A histidine on a helix of the target, a DUF4258 domain-containing protein, lies where a loop, a helix and a strand of an 86-residue minibinder converge. All structures and outcomes below come from computation, and none has been measured in the laboratory.

Target sequence: MGFLPSDVNLKNNTTTFNLEKFIKVKVRRSEFDLSSHAHRDRQEEQITISEIEQALLVGDIIEQYPDDPRGGSCLVAANVENKPIHVVCGKRDNRLLIVTVYRPKLPTWKSYKKRAKELKSRV

Starting binder: PLDDADELDPDEKLAYLRQQMREFRRLIRDIEAGRITGPVVISYFNPDGLIRKQLVEGSAAARLRVLRRRYREAVRQAREVRRQLQ

Backbone model:
């Protein structure tokens, strides 16, 4: 049964697929998986599973990577208890895969959802 | 982007599996003793090597059946990893 693009199925039948809603539903139901990379990175950054869940529930999708050959993903950005968290995640079948987790830091990121390169020329 | 086969090293995997075995044993004891009466959320390695979250709910007997199954699988996985380290 290979990968079946859920976005294609949803677009054929009804309104456009809502990735933000999908993420929140799967987090609330504990229907998500962590890659080994995400597990290692979150331990190194001291990010708890609870913080990842909160980031996904309250955060914003700030980038999307639909053409990744391992499957599409997006970048969710949030502040959780005054600390920034980035979560790269995507739909895999009917579950959510957390691909990586990290804290955005200077110089790459100016704020929790703004890349420094876009803003560095102003200052 | 991230490497597709970014798997845990065997020693990292064994450490995770031992932690999960301890967690499952504790949960089983607590449910048997009546100290936990509601659902619990656990994690385990699925066959694809991902760390999967699962909500474990239902009667105490139903929850124990799931936890005992996950514990046995973690034991089998840990034995397999130990063979790789030899």
């Amino acid at each position: 049964m290979g990968f079946l693009p859920s976005d294609v199925n949803l677009k054929n039948n009804t309104t456009t697929f809502n990735l933000e809603k999908f993420i929140k539903v799967k987090v609330r139901r504990s229907e998500f998986d962590l890659s080994s990379h995400a597990h290692r990175d979150r331990q190194e950054e001291q990010i708890t599973i609870s913080e990842i869940e909160q980031a996904l529930l309250v955060g914003d999708i700030i980038e999307q990577y639909p053409d990744d050959p391992r499957g599409g993903s997006c970048l969710v950005a949030a502040n959780v208890e005054n600390k920034p968290i980035h979560v790269v995640c995507g739909k895999r079948d009917n579950r959510l895969l957390i691909v990586t987790v990290y804290r955005p830091k200077l110089p790459t990121w100016k704020s929790y959802k703004k890349r420094a390169k876009e803003l560095k020329s102003r200052v | 982007p991230l490497d597709d086969a970014d798997e845990l090293d065997p020693d990292e995997k064994l450490a995770y599996l031992r932690q999960q075995m301890r967690e499952f044993r504790r949960l089983i004891r607590d449910i048997e003793a009546g100290r936990i009466t509601g659902p619990v959320v656990i994690s385990y390695f699925n066959p694809d090597g991902l760390i999967r979250k699962q909500l474990v709910e239902g009667s105490a007997a139903a929850r124990l059946r799931v936890l005992r199954r996950r514990y046995r699988e973690a034991v089998r996985q840990a034995r397999e990893v130990r063979r790789q380290l030899q």

Each candidate is compared with the working design, the best so far, which is initially the starting binder.

Problem: What does L50→M do in the binder's second strand?

Solution: It is predicted to destabilize the complex greatly. Leucine rests against target D33 and L97, whereas the methionine candidate cannot be placed reliably. A compact, branched side chain may fit here better than a long, flexible one.

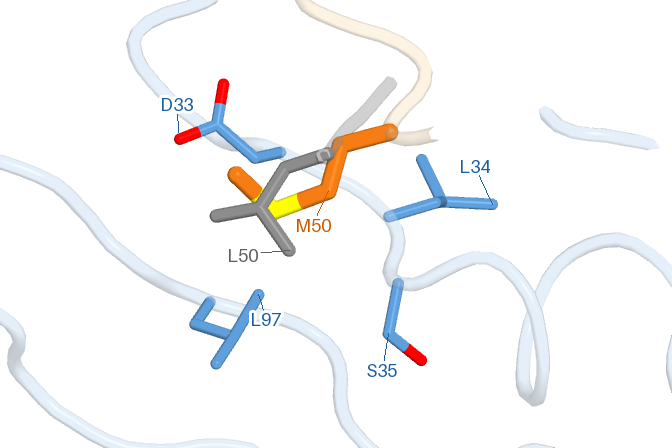
Binder L50→M near target D33, L34, S35 and L97, with the old side chain gray, the new one orange and target residues blue. Dashes in these pictures mark polar contacts in a single prediction; the discussion ignores those that don't recur across predictions.

Problem: How does R52→K fare on the same strand?

Solution: The candidate underperforms in silico. Arginine lies against target D33 and R95 and forms a salt bridge with D33. Lysine keeps the charge but yields no dependable binding geometry, suggesting that arginine's flat guanidinium group matters.

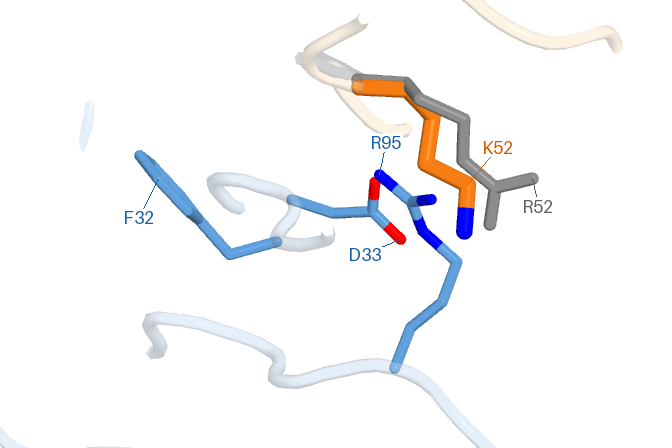
R52→K laid onto the earlier design's pose, beside target F32, D33 and R95.

Problem: What follows from L8→E in the binder's N-terminal loop?

Solution: Severe destabilization is predicted. Leucine nestles against target S36 and H39, while with glutamate the binder's placement is uncertain. Partly burying a charge there is probably costly.

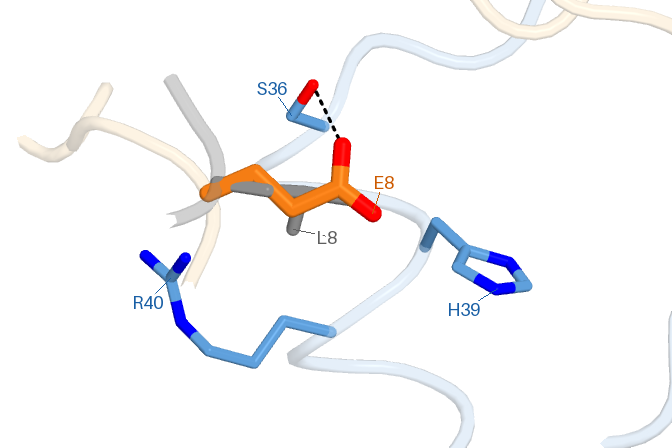
L8→E with target S36, H39 and R40.

Problem: R52→H puts a ring on the second strand. What is the effect?

Solution: This candidate underperforms badly in silico. No trustworthy pose emerges, and histidine, shorter and mostly neutral, seems unlikely to reproduce arginine's salt bridge to target D33.

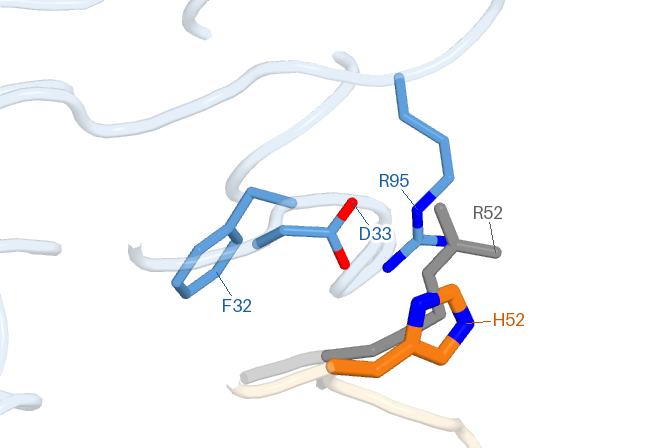
R52→H with target F32, D33 and R95.

Problem: How does the loop mutation E7→Y compare?

Solution: It is predicted to be strongly destabilizing. Binder E7 hydrogen-bonds to target R40 through its backbone, and the tyrosine candidate has no reliable pose. Tyrosine offers the same backbone atoms, so that contact does not explain the loss.

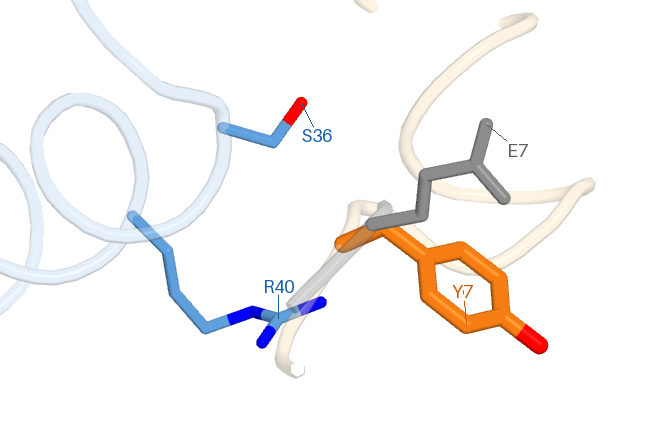
E7→Y with target S36 and R40.

Problem: What happens with Y16→T in the binder's first helix?

Solution: The candidate outperforms in silico and becomes the working design. Tyrosine simply leans on target H39, whereas threonine both touches it and hydrogen-bonds to it. Binder E12 also settles against target R40. The shorter side chain appears to put its hydroxyl where the histidine can use it.

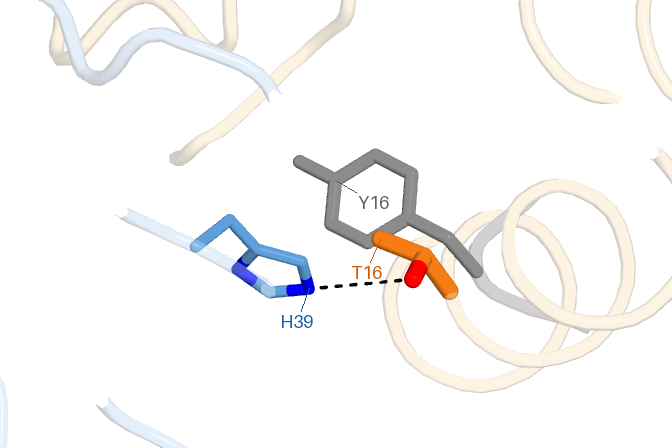
Y16→T with target H39.

Problem: I51→V shortens a side chain on the second strand. What results?

Solution: The modelled complex is greatly destabilized. Valine retains isoleucine's backbone hydrogen bond with target L34 and its contact with H39, but binder L8 loses touch with that histidine. Isoleucine's extra carbon may help organize the packing around it.

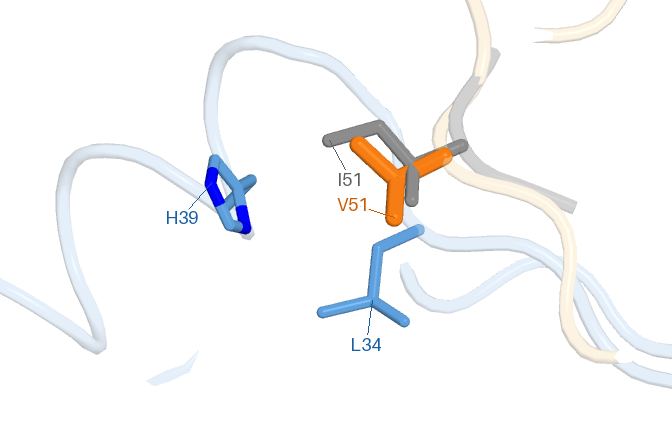
I51→V with target L34 and H39.

Problem: What does K53→R do farther along that strand?

Solution: It is predicted to stabilize the complex and is carried forward. Both residues lie against target F32 and make backbone hydrogen bonds to F32 and R95, while lysine's contact with target S30 drops away. These contacts leave the gain unexplained.

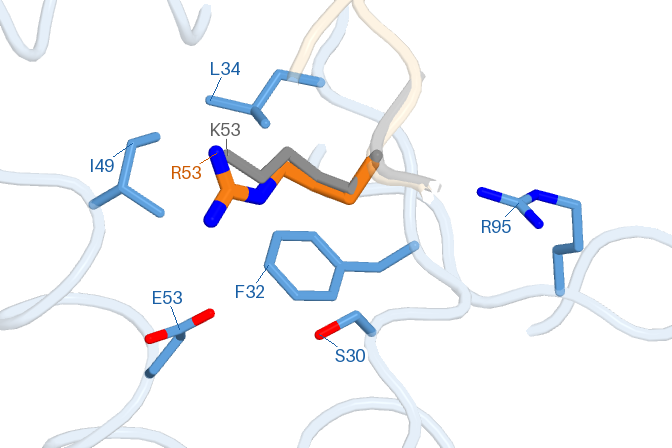
Binder K53→R with target S30, F32, I49, E53 and R95.

Problem: How does L2→P fare near the binder's N-terminus?

Solution: It ties in silico, so leucine stays. Neither residue keeps a lasting contact with the target, which probably makes this loop position permissive.

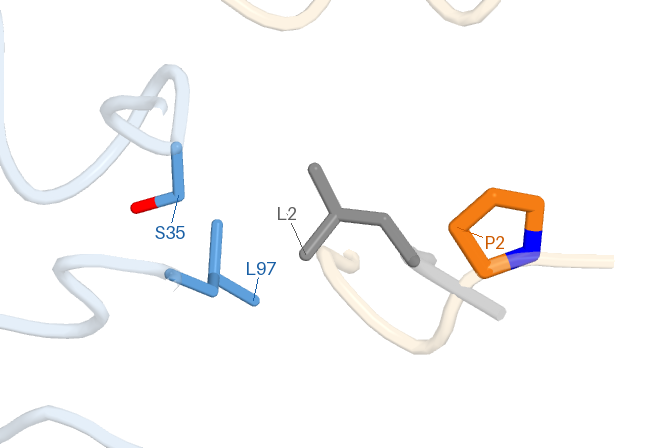
L2→P with target S35 and L97.

Problem: I51→L moves a side-chain branch on the second strand. What is the outcome?

Solution: The candidate underperforms in silico. The backbone bond with target L34 and the packing against H39 persist, and binder R53 even gains contact with target I49. The contacts offer no clear cause, though isoleucine's shape and preference for strands may matter.

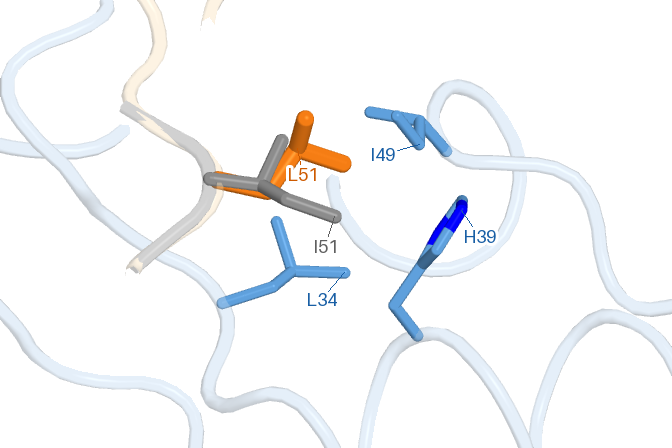
I51→L with target L34, H39 and I49.

Problem: What comes of R52→V at the next position?

Solution: A large destabilization is predicted. Valine still touches target D33 but gives up the salt bridge and the contact with target R95. Binder L50 parts from D33, and binder R53 loses its backbone pairing with target F32. New backbone hydrogen bonds, from binder G49 to target S36 and from R53 to D33, suggest that the strand shifts without its arginine anchor.

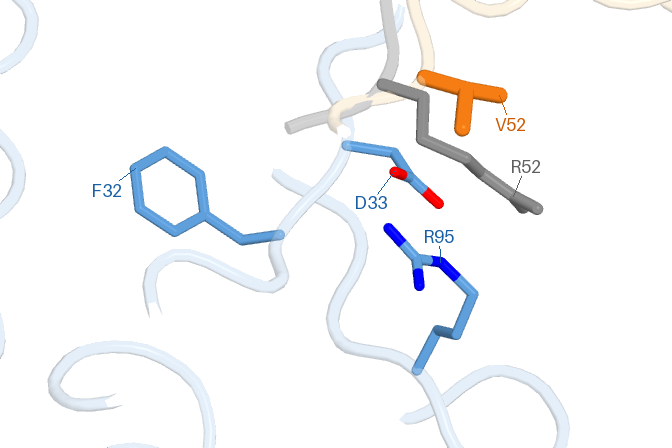
R52→V with target F32, D33 and R95.

Problem: How does V41→A in the binder's first strand compare?

Solution: It outperforms in silico and joins the working design. Valine presses against target S30, which alanine only grazes. Less bulk may let the neighbouring parts of the interface sit more comfortably.

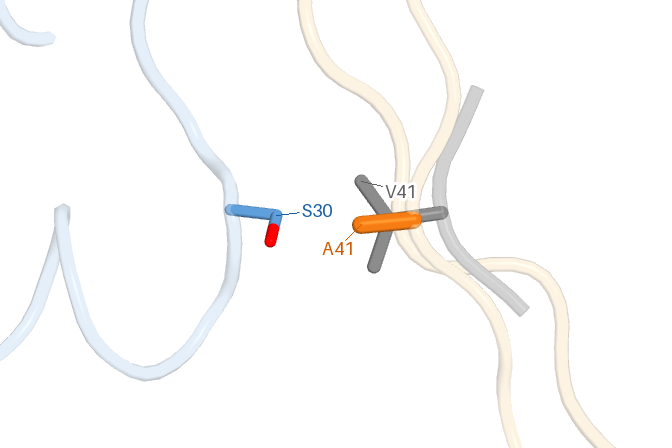
V41→A with target S30.

Problem: What is the effect of R53→L on the second strand?

Solution: The mutation is predicted to destabilize the complex. In the current working design, binder R53 reaches target I49 and forms a salt bridge with target E53. Leucine loses both, while preserving the backbone hydrogen bonds and the packing against target S30 and F32. Since lysine also trails arginine, reach and the guanidinium group probably count alongside charge.

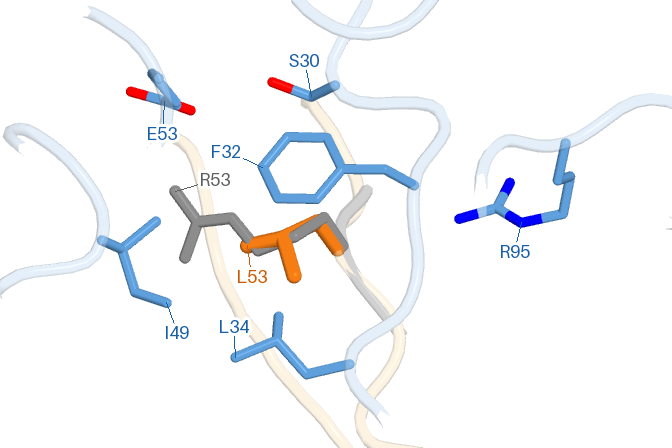
Binder R53→L with target S30, F32, I49, E53 and R95.

Problem: L2→R adds a charge near the N-terminus. What follows?

Solution: Predicted stability is essentially unchanged, and the mutation is not kept. Leucine just brushes target R70, while arginine makes a backbone hydrogen bond to it. A bond so near a presumably mobile chain end may be worth little.

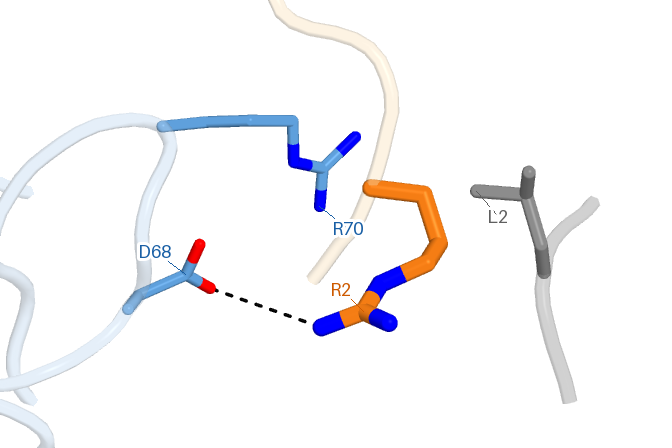
L2→R with target D68 and R70, the old binder laid onto the new pose.

Problem: What does D3→A do in the same loop?

Solution: The candidate performs about equally in silico, and aspartate remains. Its marginal contact with target H37 fades with alanine and apparently contributes little.

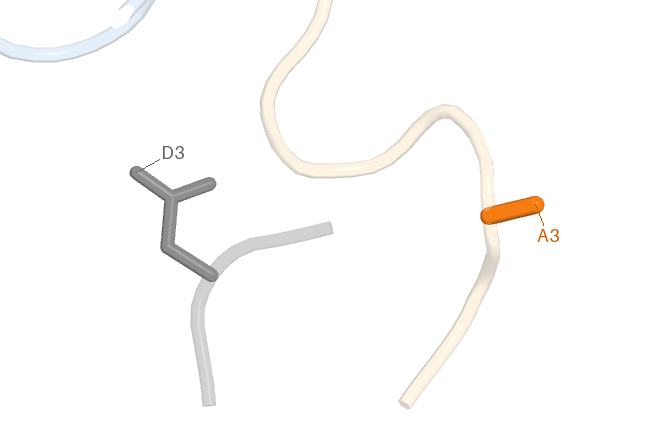
D3→A, the old binder laid onto the new pose, with no target residue near enough to draw.

Problem: How does Q19→E fare in the first helix?

Solution: The predicted effect is neutral, so glutamine stays. Amide and carboxylate alike only skim target Q43, probably too lightly for the charge to matter.

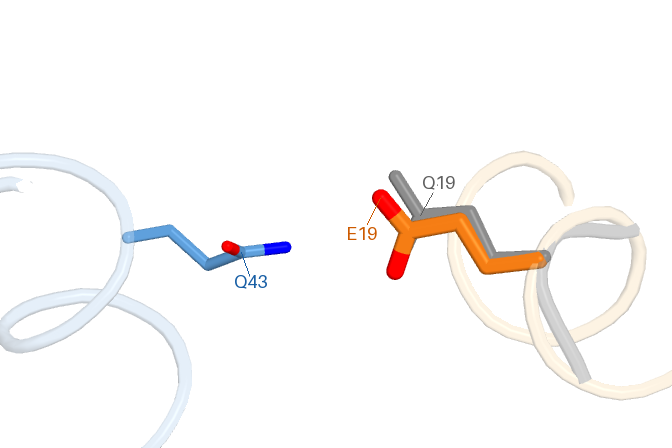
Q19→E with target Q43.

Problem: What does L2→P do now that the binder carries A41?

Solution: It again draws level in silico and is not adopted. Leucine and proline each make only glancing contact with target R70, consistent with a position at the fringe of the interface.

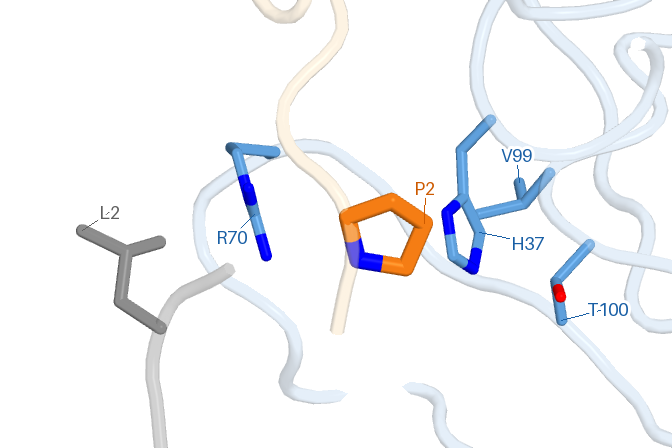
L2→P with target H37, R70, V99 and T100, the old binder laid onto the new pose.

The best design overall carries Y16→T + V41→A + K53→R. It far outperforms the starting binder in silico, and its interface is predicted with confidence.

Final binder: PLDDADELDPDEKLATLRQQMREFRRLIRDIEAGRITGPVAISYFNPDGLIRRQLVEGSAAARLRVLRRRYREAVRQAREVRRQLQ

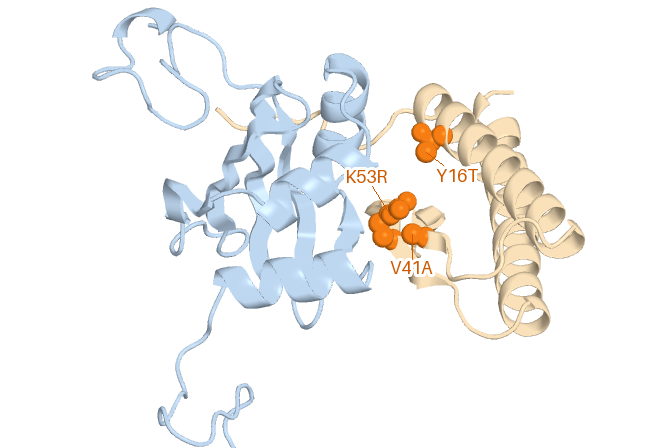
The final complex, with the target pale blue, the binder pale orange and the side chains that differ from the start as orange spheres.

The predictions favor a binder whose second strand pairs with the target's backbone, I51 with target L34 and R53 with target F32. Along that strand they prefer leucine at 50 against target D33 and L97, isoleucine at 51 against target H39, and arginines at 52 and 53 for salt bridges to target D33 and E53. Around target H39, they favor a hydrophobic leucine at binder position 8 and a small, hydrogen-bonding threonine at 16, while binder E7 and E12 engage target R40. Alanine is preferred to valine at 41, opposite target S30.

The models argue against lysine, histidine or valine at 52, leucine at 53, glutamate at 8 and tyrosine at 7, and against even the conservative swaps tried at 50 and 51. Binder positions 2, 3 and 19 tolerate the mutations tried, with no predicted benefit.